Interviewer: The site has exposed aromatic rings with acidic, basic and polar groups around them. How does a binder cover the greasy parts while satisfying their charged neighbours?

Designer: That is the problem for this 70-residue minibinder. Its target is a Type I restriction enzyme R protein N-terminal domain-containing protein from Veillonellaceae. All structures and binding changes here are a model's predictions, with nothing measured.

Interviewer: The target sequence is MDGFGFKYLSVIKECMDQVYREIPNLINQRGREIGHEQSISFRLGYYLSNALKDKMGYYIDLEYNNDYGKKGDEKYNSEGKKVRPDIIFHDRKKNNLFVIEMKKGDVSDDREKVWNYMQKNTQHYKEGYCIYHLKEYPYIIEAFKRNEEDDDIEKKIFECNKDGCIKK

The starting binder is NAERIRQLVINQLEYIAEEQPPEIRRRFQALRERLRRERDPRAILRAARIMMHFLDNGGSVDDLIEKLSQ

The two are predicted to dock like this:
């Protein structure tokens, strides 16, 4: 699959394909409000860890909390509020490569959260992804990247199913 | 790659534990400590599969702890 200029879109899409193949009745998991998004995010993190294991020194972490081997490594937005992105890819130091926010339904405030994680005065992720509308095909990936030339954040929207993604 | 998976399971256990009573939180802490010391990659991957099953099906926390203790 073409990445459309987004470095990690292809691998994220491939791992999402694996999520849909391997979670039984994902589309029909109605009535399981608590933990449903965690089921998807844990599996996506698991598959991404395997797919990205060759990038030495970088790790997929599930940031439901701040205890990934360091005490006191809590993250805060530019307003001083504690933040917990769903999935991150980073070196557990200063280098933050991508962040993912996931929702079963509407994107809600995830666009704003992802944009904020990408700012210089916050976590400064190079890419960001909002993945939502997961209960049916097509699901949506909104991909964000920093333009190296002018430091602007570019966003593109993809409708995705088992056959690939269509840029909108 | 078991080392990367170990940390994913540990983080997920901590997240589940945040909403639990103190006695249950202590049991989760003991599980996390055991997982940190686990040397067999197959046991780490088994723990990940148990976690996936729990998250998919929403079983009891006591059952999760029991299965991870085996």
């Amino acid at each position: 699959m073409d990445g459309f200029g987004f470095k990690y879109l292809s691998v994220i899409k491939e791992c999402m394909d694996q999520v849909y193949r391997e979670i039984p009745n994902l589309i029909n998991q109605r009535g399981r409000e608590i933990g449903h998004e965690q089921s998807i995010s844990f599996r996506l993190g698991y598959y991404l860890s395997n797919a990205l294991k060759d990038k030495m020194g970088y790790y997929i972490d599930l940031e439901y909390n701040n205890d990934y081997g360091k005490k006191g490594d809590e993250k805060y937005n530019s307003e001083g509020k504690k933040v917990r992105p769903d999935i991150i890819f980073h070196d557990r130091k200063k280098n933050n490569l991508f962040v993912i926010e996931m929702k079963k339904g509407d994107v809600s405030d995830d666009r704003e959260k992802v944009w904020n994680y990408m700012q210089k005065n916050t976590q400064h992720y190079k890419e960001g992804y909002c993945i939502y509308h997961l209960k049916e095909y097509p699901y949506i990936i909104e991909a964000f990247k920093r333009n190296e030339e002018d430091d602007d954040i570019e966003k593109k929207i993809f409708e995705c199913n088992k056959d690939g993604c269509i840029k909108k | 790659n078991a080392e990367r998976i170990r940390q994913l399971v540990i983080n997920q256990l901590e997240y589940i534990a945040e909403e639990q009573p103190p006695e249950i939180r202590r049991r989760f802490q003991a599980l996390r400590e055991r997982l940190r010391r686990e040397r067999d990659p197959r046991a780490i991957l088994r723990a990940a599969r148990i976690m996936m099953h729990f998250l998919d099906n929403g079983g009891s926390v006591d059952d999760l702890i029991e299965k991870l203790s085996q």

Its first and third helices face the target. What does Ile5Gln, in the first helix, do?

Designer: It ranks far lower. Ile5 rests against the target's Tyr46, whereas the glutamine design has no reliable bound arrangement. Its contacts can't be read, but a polar amide probably covers that ring poorly. The starting design remains the current lead.

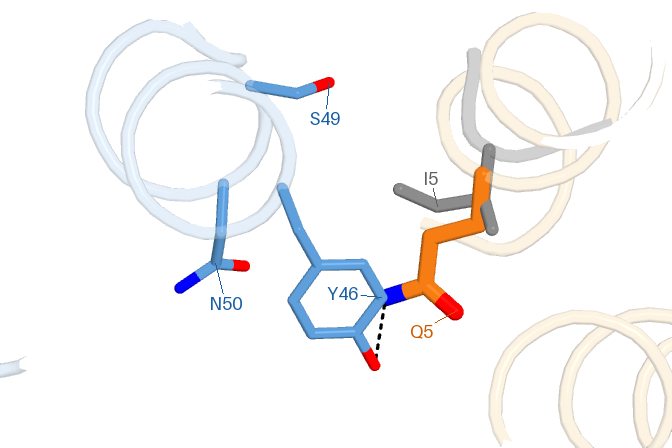
Ile5Gln near the target's Tyr46, Ser49 and Asn50, with the old side chain gray, the new one orange and target residues blue. In every panel, a dashed line is a polar contact in that particular model; only those that persist from model to model count as bonds in the text.

Interviewer: And Gly58Asn, in the loop after the third helix?

Designer: The predicted effect is positive, so this becomes the current lead. Glycine only grazes the target's Arg32. Asparagine lies against the target's Gly35 and hydrogen bonds to its His36, which plausibly extends the interface along that loop.

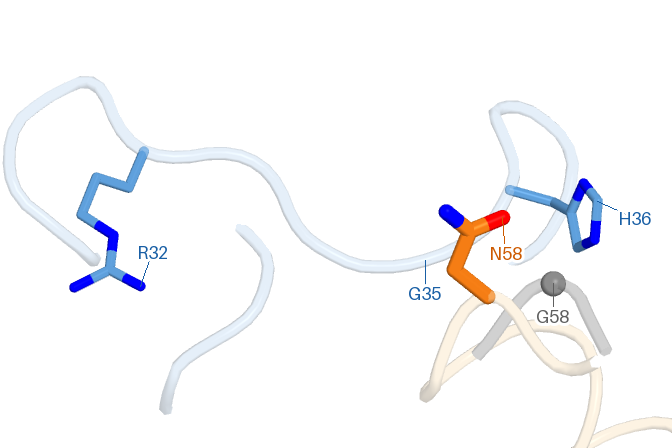
Gly58Asn with the target's Arg32, Gly35 and His36.

Interviewer: What about Leu45Tyr, in the third helix?

Designer: That design ranks lower and is dropped. Leucine hardly reaches the target's Tyr46, while tyrosine packs against it. The added contact doesn't explain the decline.

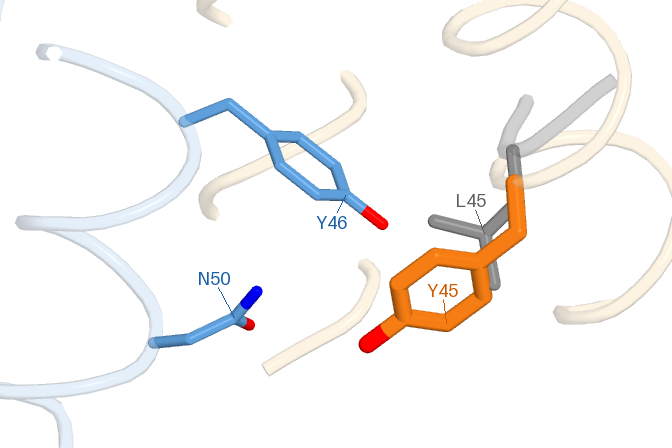
Leu45Tyr with the target's Tyr46 and Asn50.

Interviewer: How does Tyr15Arg fare, in the first helix?

Designer: It is expected to enhance affinity and joins the current lead. Both side chains lie against the target's Gln38 and Glu63, but arginine also forms a salt bridge with Glu63. The binder's Gln12 gains a hydrogen bond to Gln38 too. Keeping the packing while adding a complementary charge is the likely benefit.

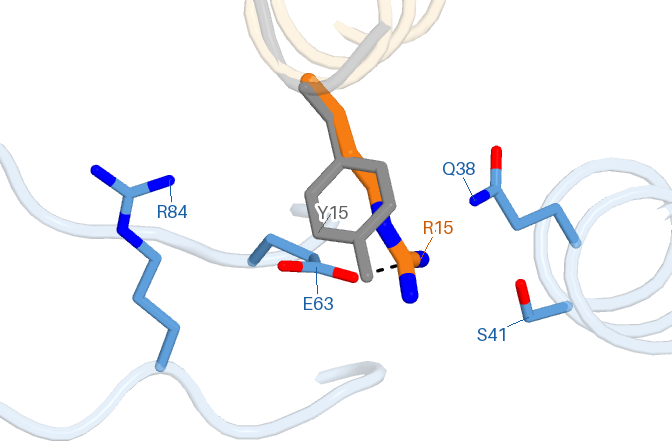
Tyr15Arg with the target's Gln38, Ser41, Glu63 and Arg84.

Interviewer: Near the start of that helix, what happens with Arg4Ile?

Designer: The predicted effect is strongly negative. Arg4 stretches along the target's Lys53 and Tyr59 and hydrogen bonds to the backbone of its Tyr58. Isoleucine, shorter and nonpolar, trades all that for contact with the target's Ser49.

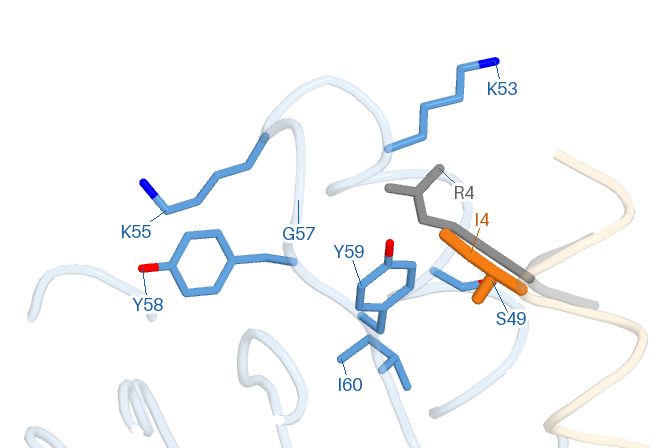
Arg4Ile with the target's Ser49, Lys53, Tyr58 and Tyr59.

Interviewer: And Arg4Met?

Designer: It also ranks far below the current lead. Methionine reaches the target's Ser49 and Tyr59, and the binder's Leu8 picks up contact with the target's Asp61. But neither replacement keeps the Lys53 contact or the backbone hydrogen bond, suggesting that arginine's polar tip matters along with its length. Arg4 stays.

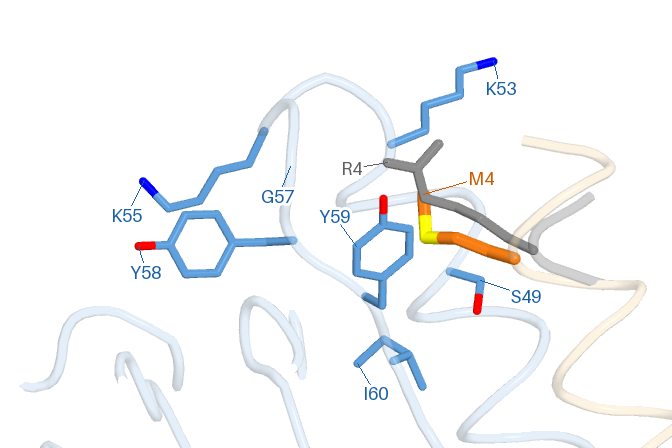
Arg4Met with the target's Ser49, Lys53, Tyr58 and Tyr59.

Interviewer: What does Asn1Asp do at the binder's N-terminus?

Designer: The ranking hardly moves, and Asn1 is kept. Asparagine hydrogen bonds to the target's Asn50 and rests on its Lys53, while aspartate only brushes Lys53. The binder's Val9 also loses contact with the target's Phe42. These losses seem to cost little.

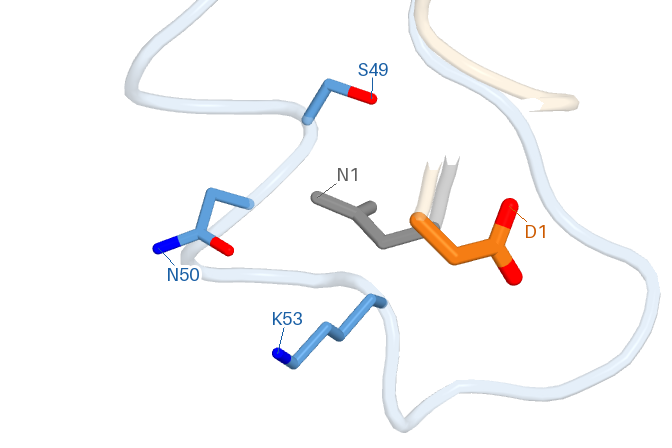
Asn1Asp with the target's Ser49, Asn50 and Lys53.

Interviewer: How about Leu55Tyr, in the third helix?

Designer: This is expected to be a much weaker binder. Tyrosine touches the same target residues as leucine, Gln38, Ser39 and Phe42, but the first helix's contacts shift. The binder's Val9 leaves Phe42, its Gln12 loses the bond to Gln38, and its Arg15 moves off Gln38 toward the target's like-charged Arg84. The ring may be too bulky for this spot.

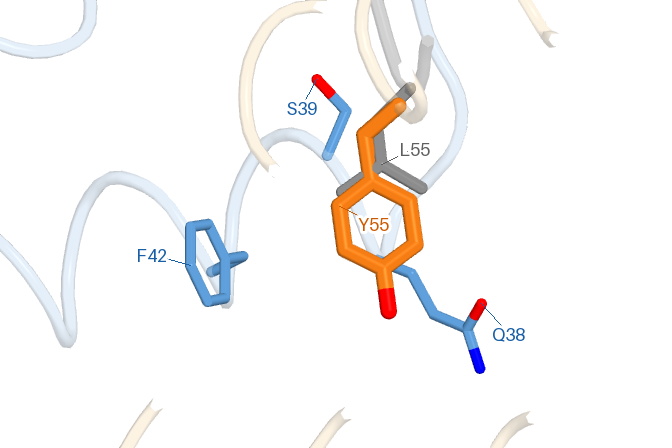
Leu55Tyr with the target's Gln38, Ser39 and Phe42.

Interviewer: Next door, what is the effect of Asp56Phe?

Designer: It is expected to reduce affinity sharply. Asp56 hydrogen bonds to the target's Ser39 and forms a salt bridge with its Arg43. Phenylalanine can do neither and leans on the target's Ile23, apparently a poor exchange. Again the binder's Val9 and Arg15 lose packing, and Arg15 nears the target's Arg84.

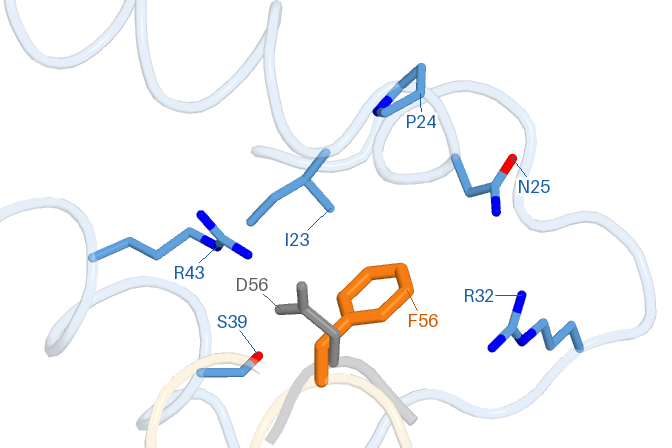
Asp56Phe with the target's Ile23, Ser39 and Arg43.

Interviewer: And Leu55Glu?

Designer: It ranks far lower. Glutamate hydrogen bonds to the target's Ser39 but gives up leucine's packing on Gln38 and Phe42. Contacts along the binder's first helix rearrange, with Val9 again leaving Phe42. Taken with the tyrosine result, this suggests a need for a medium-sized hydrophobic side chain. The current lead keeps Leu55 and Asp56.

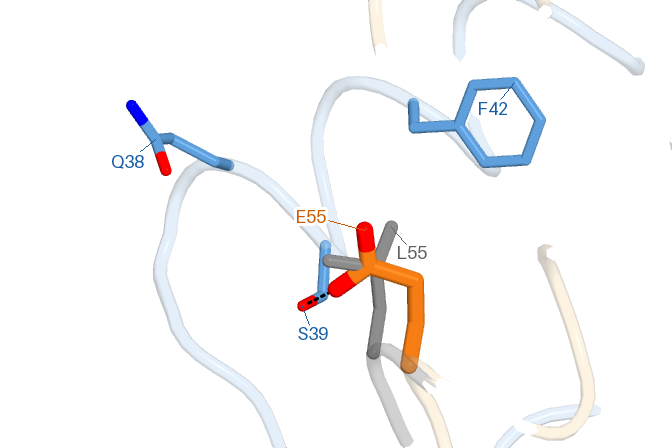
Leu55Glu with the target's Gln38, Ser39 and Phe42.

Interviewer: Back in the first helix, what comes of Gln7Asp?

Designer: It ranks higher and is carried forward. Glutamine only skims the target's Asp61, Tyr68 and Arg92. Aspartate sits against Tyr68 and forms a salt bridge with Arg92, a charge pairing that probably drives the gain. The binder's Leu45 also settles against the target's Tyr46.

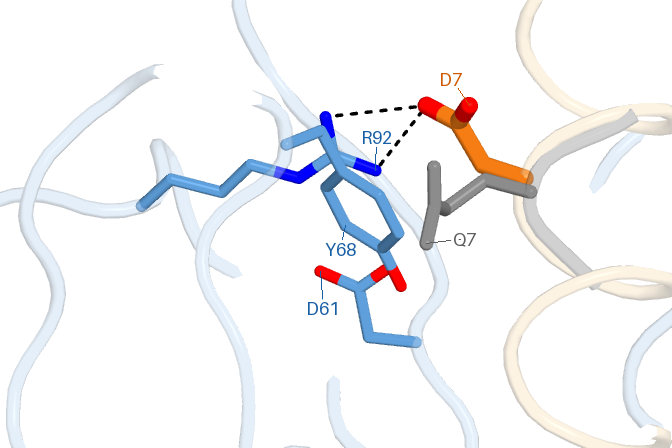
Gln7Asp with the target's Asp61, Tyr68 and Arg92.

Interviewer: One turn along, what about Asn11Gln?

Designer: This design is expected to be a stronger binder and becomes the current lead. Asparagine hydrogen bonds to the target's Asp61. Glutamine keeps that bond, adds bonds to the target's Tyr68 and Leu62 backbone, and packs against Asp61 and Tyr68. One extra methylene seems to bring those partners within reach.

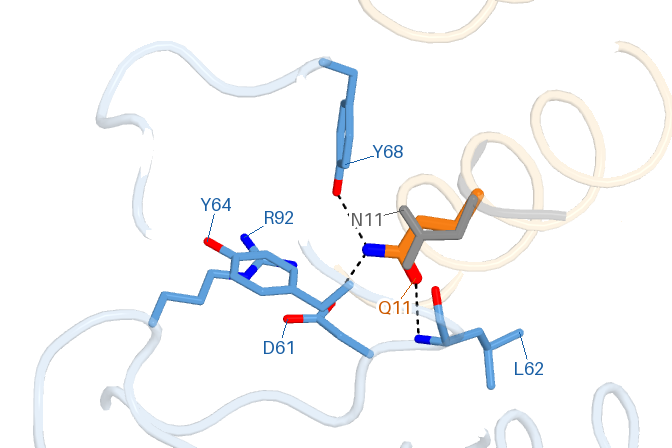
Asn11Gln with the target's Asp61, Leu62 and Tyr68.

Interviewer: What does Ile16Val do, further along the helix?

Designer: The predicted effect is neutral, so Ile16 remains. Either side chain makes only glancing contact with the target's Gln38, leaving little to lose. The binder's Glu18 comes near the target's Glu63, without an evident penalty.

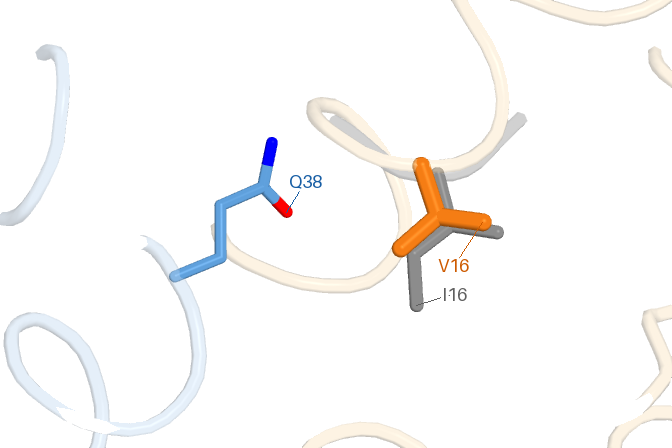
Ile16Val with the target's Gln38.

Interviewer: And Glu14Asp, in the same helix?

Designer: It ranks about level and isn't adopted. In the current lead, Glu14 has no consistent target partner. Aspartate sits near the target's like-charged Asp67, and the binder's Leu8 loses contact with the target's Tyr46, yet neither change registers much.

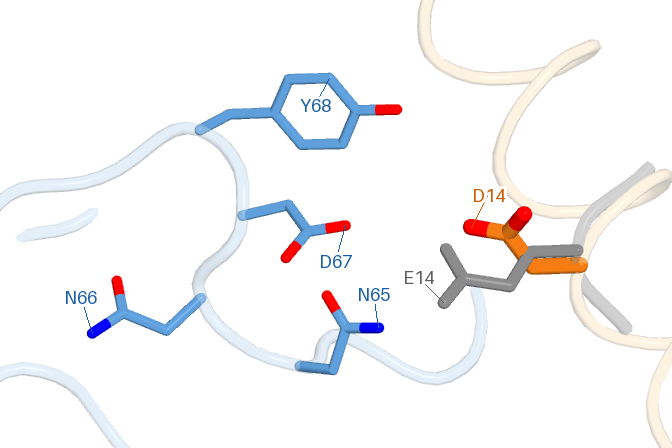
Glu14Asp with the target's Asn65, Asp67 and Tyr68.

Interviewer: What happens with Ile10His, also in the first helix?

Designer: Predicted affinity is essentially unchanged, and Ile10 stays. Isoleucine just grazes the target's Tyr68, whereas histidine packs on it and hydrogen bonds to it. The binder's Arg36 also bonds to the backbone of the target's Asp67. The contacts don't explain why these additions bring no gain.

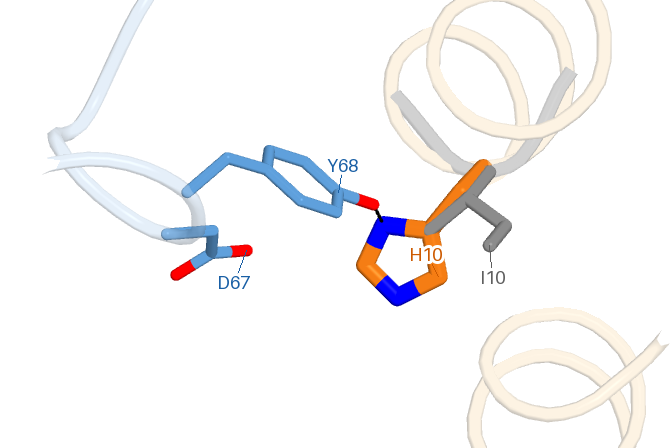
Ile10His with the target's Asp67 and Tyr68.

Interviewer: In the third helix, how does Asp56Asn compare?

Designer: The predicted effect is negative, so aspartate is retained. Asparagine preserves the hydrogen bond to the target's Ser39 but loses the salt bridge to its Arg43. Since the shapes are so similar, this points to the charge itself. It also fits the larger drop with phenylalanine, which loses both interactions.

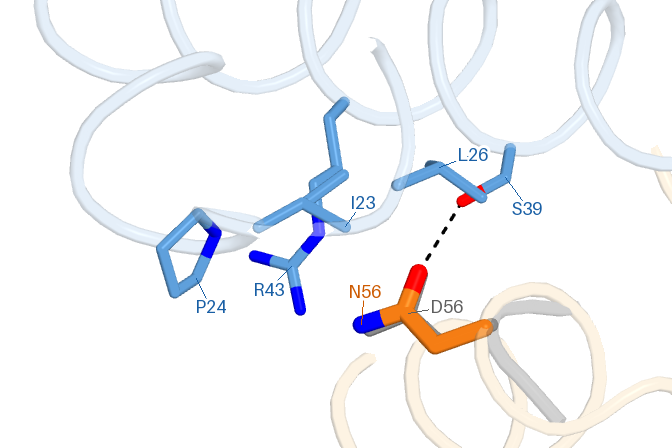
Asp56Asn with the target's Ser39 and Arg43.

Interviewer: What about Arg15Asp, reversing a charge in the first helix?

Designer: It ranks below the current lead, which keeps arginine. Aspartate hydrogen bonds to the target's Gln38 and touches its Tyr64, but the salt bridge to Glu63 is gone. The binder's Gln11 loses packing on the target's Tyr68, while its Asn1 gains a bond to the target's Ser49. Arginine outranks both tyrosine and aspartate, probably because it alone complements Glu63.

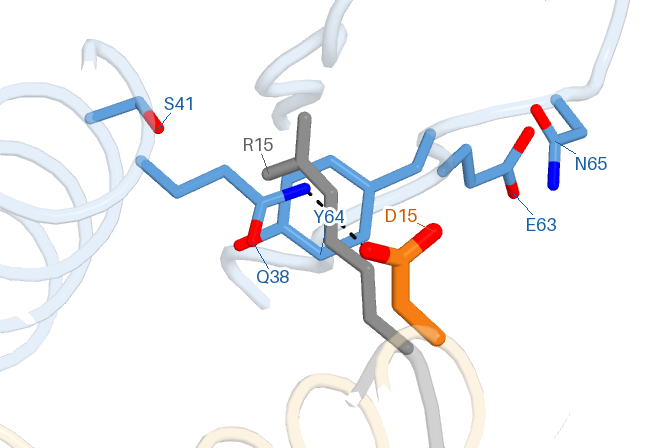
Arg15Asp with the target's Gln38, Glu63 and Tyr64.

Interviewer: And Gln11Glu?

Designer: There is no appreciable change in rank, and glutamine stays. Glutamate loses the hydrogen bonds to the target's Asp61 and Tyr68 and puts a negative charge beside Asp61. The binder's Leu8 also slips off the target's Tyr46. Still, glutamate packs on Asp61 and Tyr68 and bonds to the target's Leu62 backbone. Those features, shared with glutamine and absent with asparagine, suggest that reach matters more here than charge.

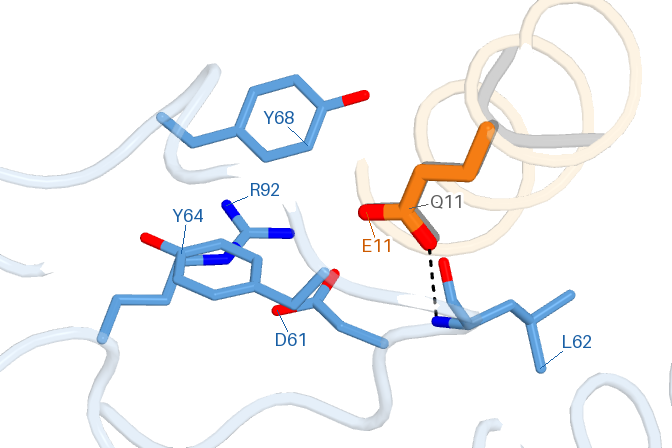
Gln11Glu with the target's Asp61, Leu62 and Tyr68.

Interviewer: What does Met52Arg do, in the third helix?

Designer: It is expected to reduce affinity greatly and is discarded. Methionine lies across the target's Phe42, Arg43 and Tyr46. Arginine still touches the first two, but loses Tyr46 and brings a positive charge next to Arg43. The binder's Ala48 comes off Tyr46 as well. Repulsion and poorer cover of the ring probably both contribute.

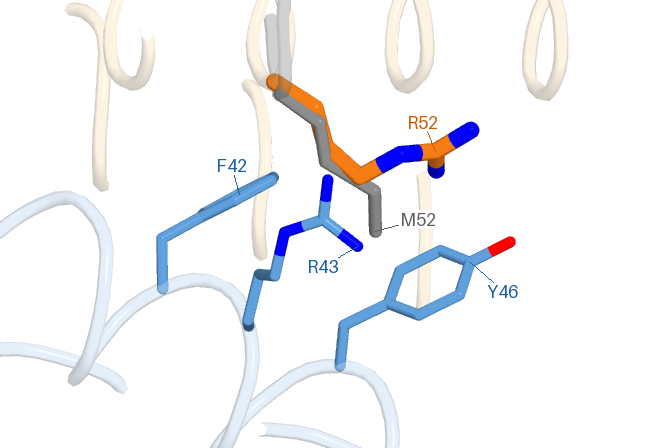
Met52Arg with the target's Phe42, Arg43 and Tyr46.

Interviewer: Which design is best overall?

Designer: The one combining Gln7Asp, Asn11Gln, Tyr15Arg and Gly58Asn. It ranks far above the start, and its predicted interface is confident. Its sequence is NAERIRDLVIQQLERIAEEQPPEIRRRFQALRERLRRERDPRAILRAARIMMHFLDNNGSVDDLIEKLSQ

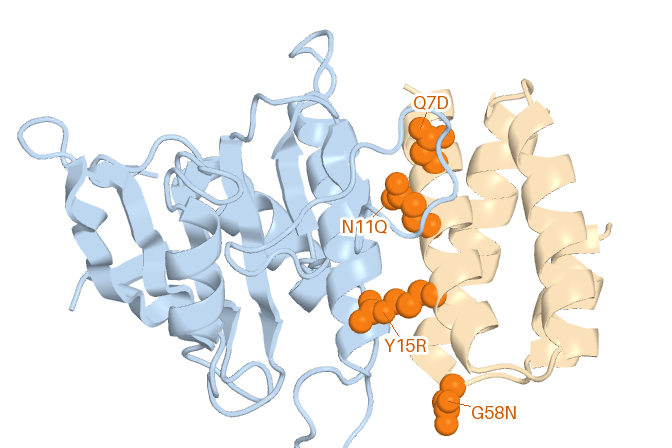
The final complex, with the target pale blue, the binder pale orange and side chains that differ from the start as orange spheres.

Interviewer: So what does this target want from a binder?

Designer: The predictions favor hydrophobic cover for the target's Phe42 and Tyr46. The binder's Ile5, Leu8, Val9, Ala48, Met51, Met52 and Leu55 supply it, and mutations support that role at positions 5, 52 and 55.

Around that patch, they favor well-matched polar partners. The binder's Asp7 pairs with the target's Arg92, its Arg15 with Glu63, and its Asp56 with Arg43 and Ser39. Binder position 4 prefers arginine, which reaches the target's Tyr58 backbone. Position 11 suits glutamine or glutamate, long enough for the target's Leu62 backbone and Tyr68. Asparagine at 58 adds contact with the target's His36, although the final model shows packing there without the hydrogen bond.

The predictions disfavor polar or charged replacements at binder positions 5, 52 and 55, tyrosine at 45 or 55, and removing the charges at 4, 15 or 56. Positions 1, 10, 14 and 16 tolerate the mutations tried, and an added contact alone is no assurance of stronger predicted binding.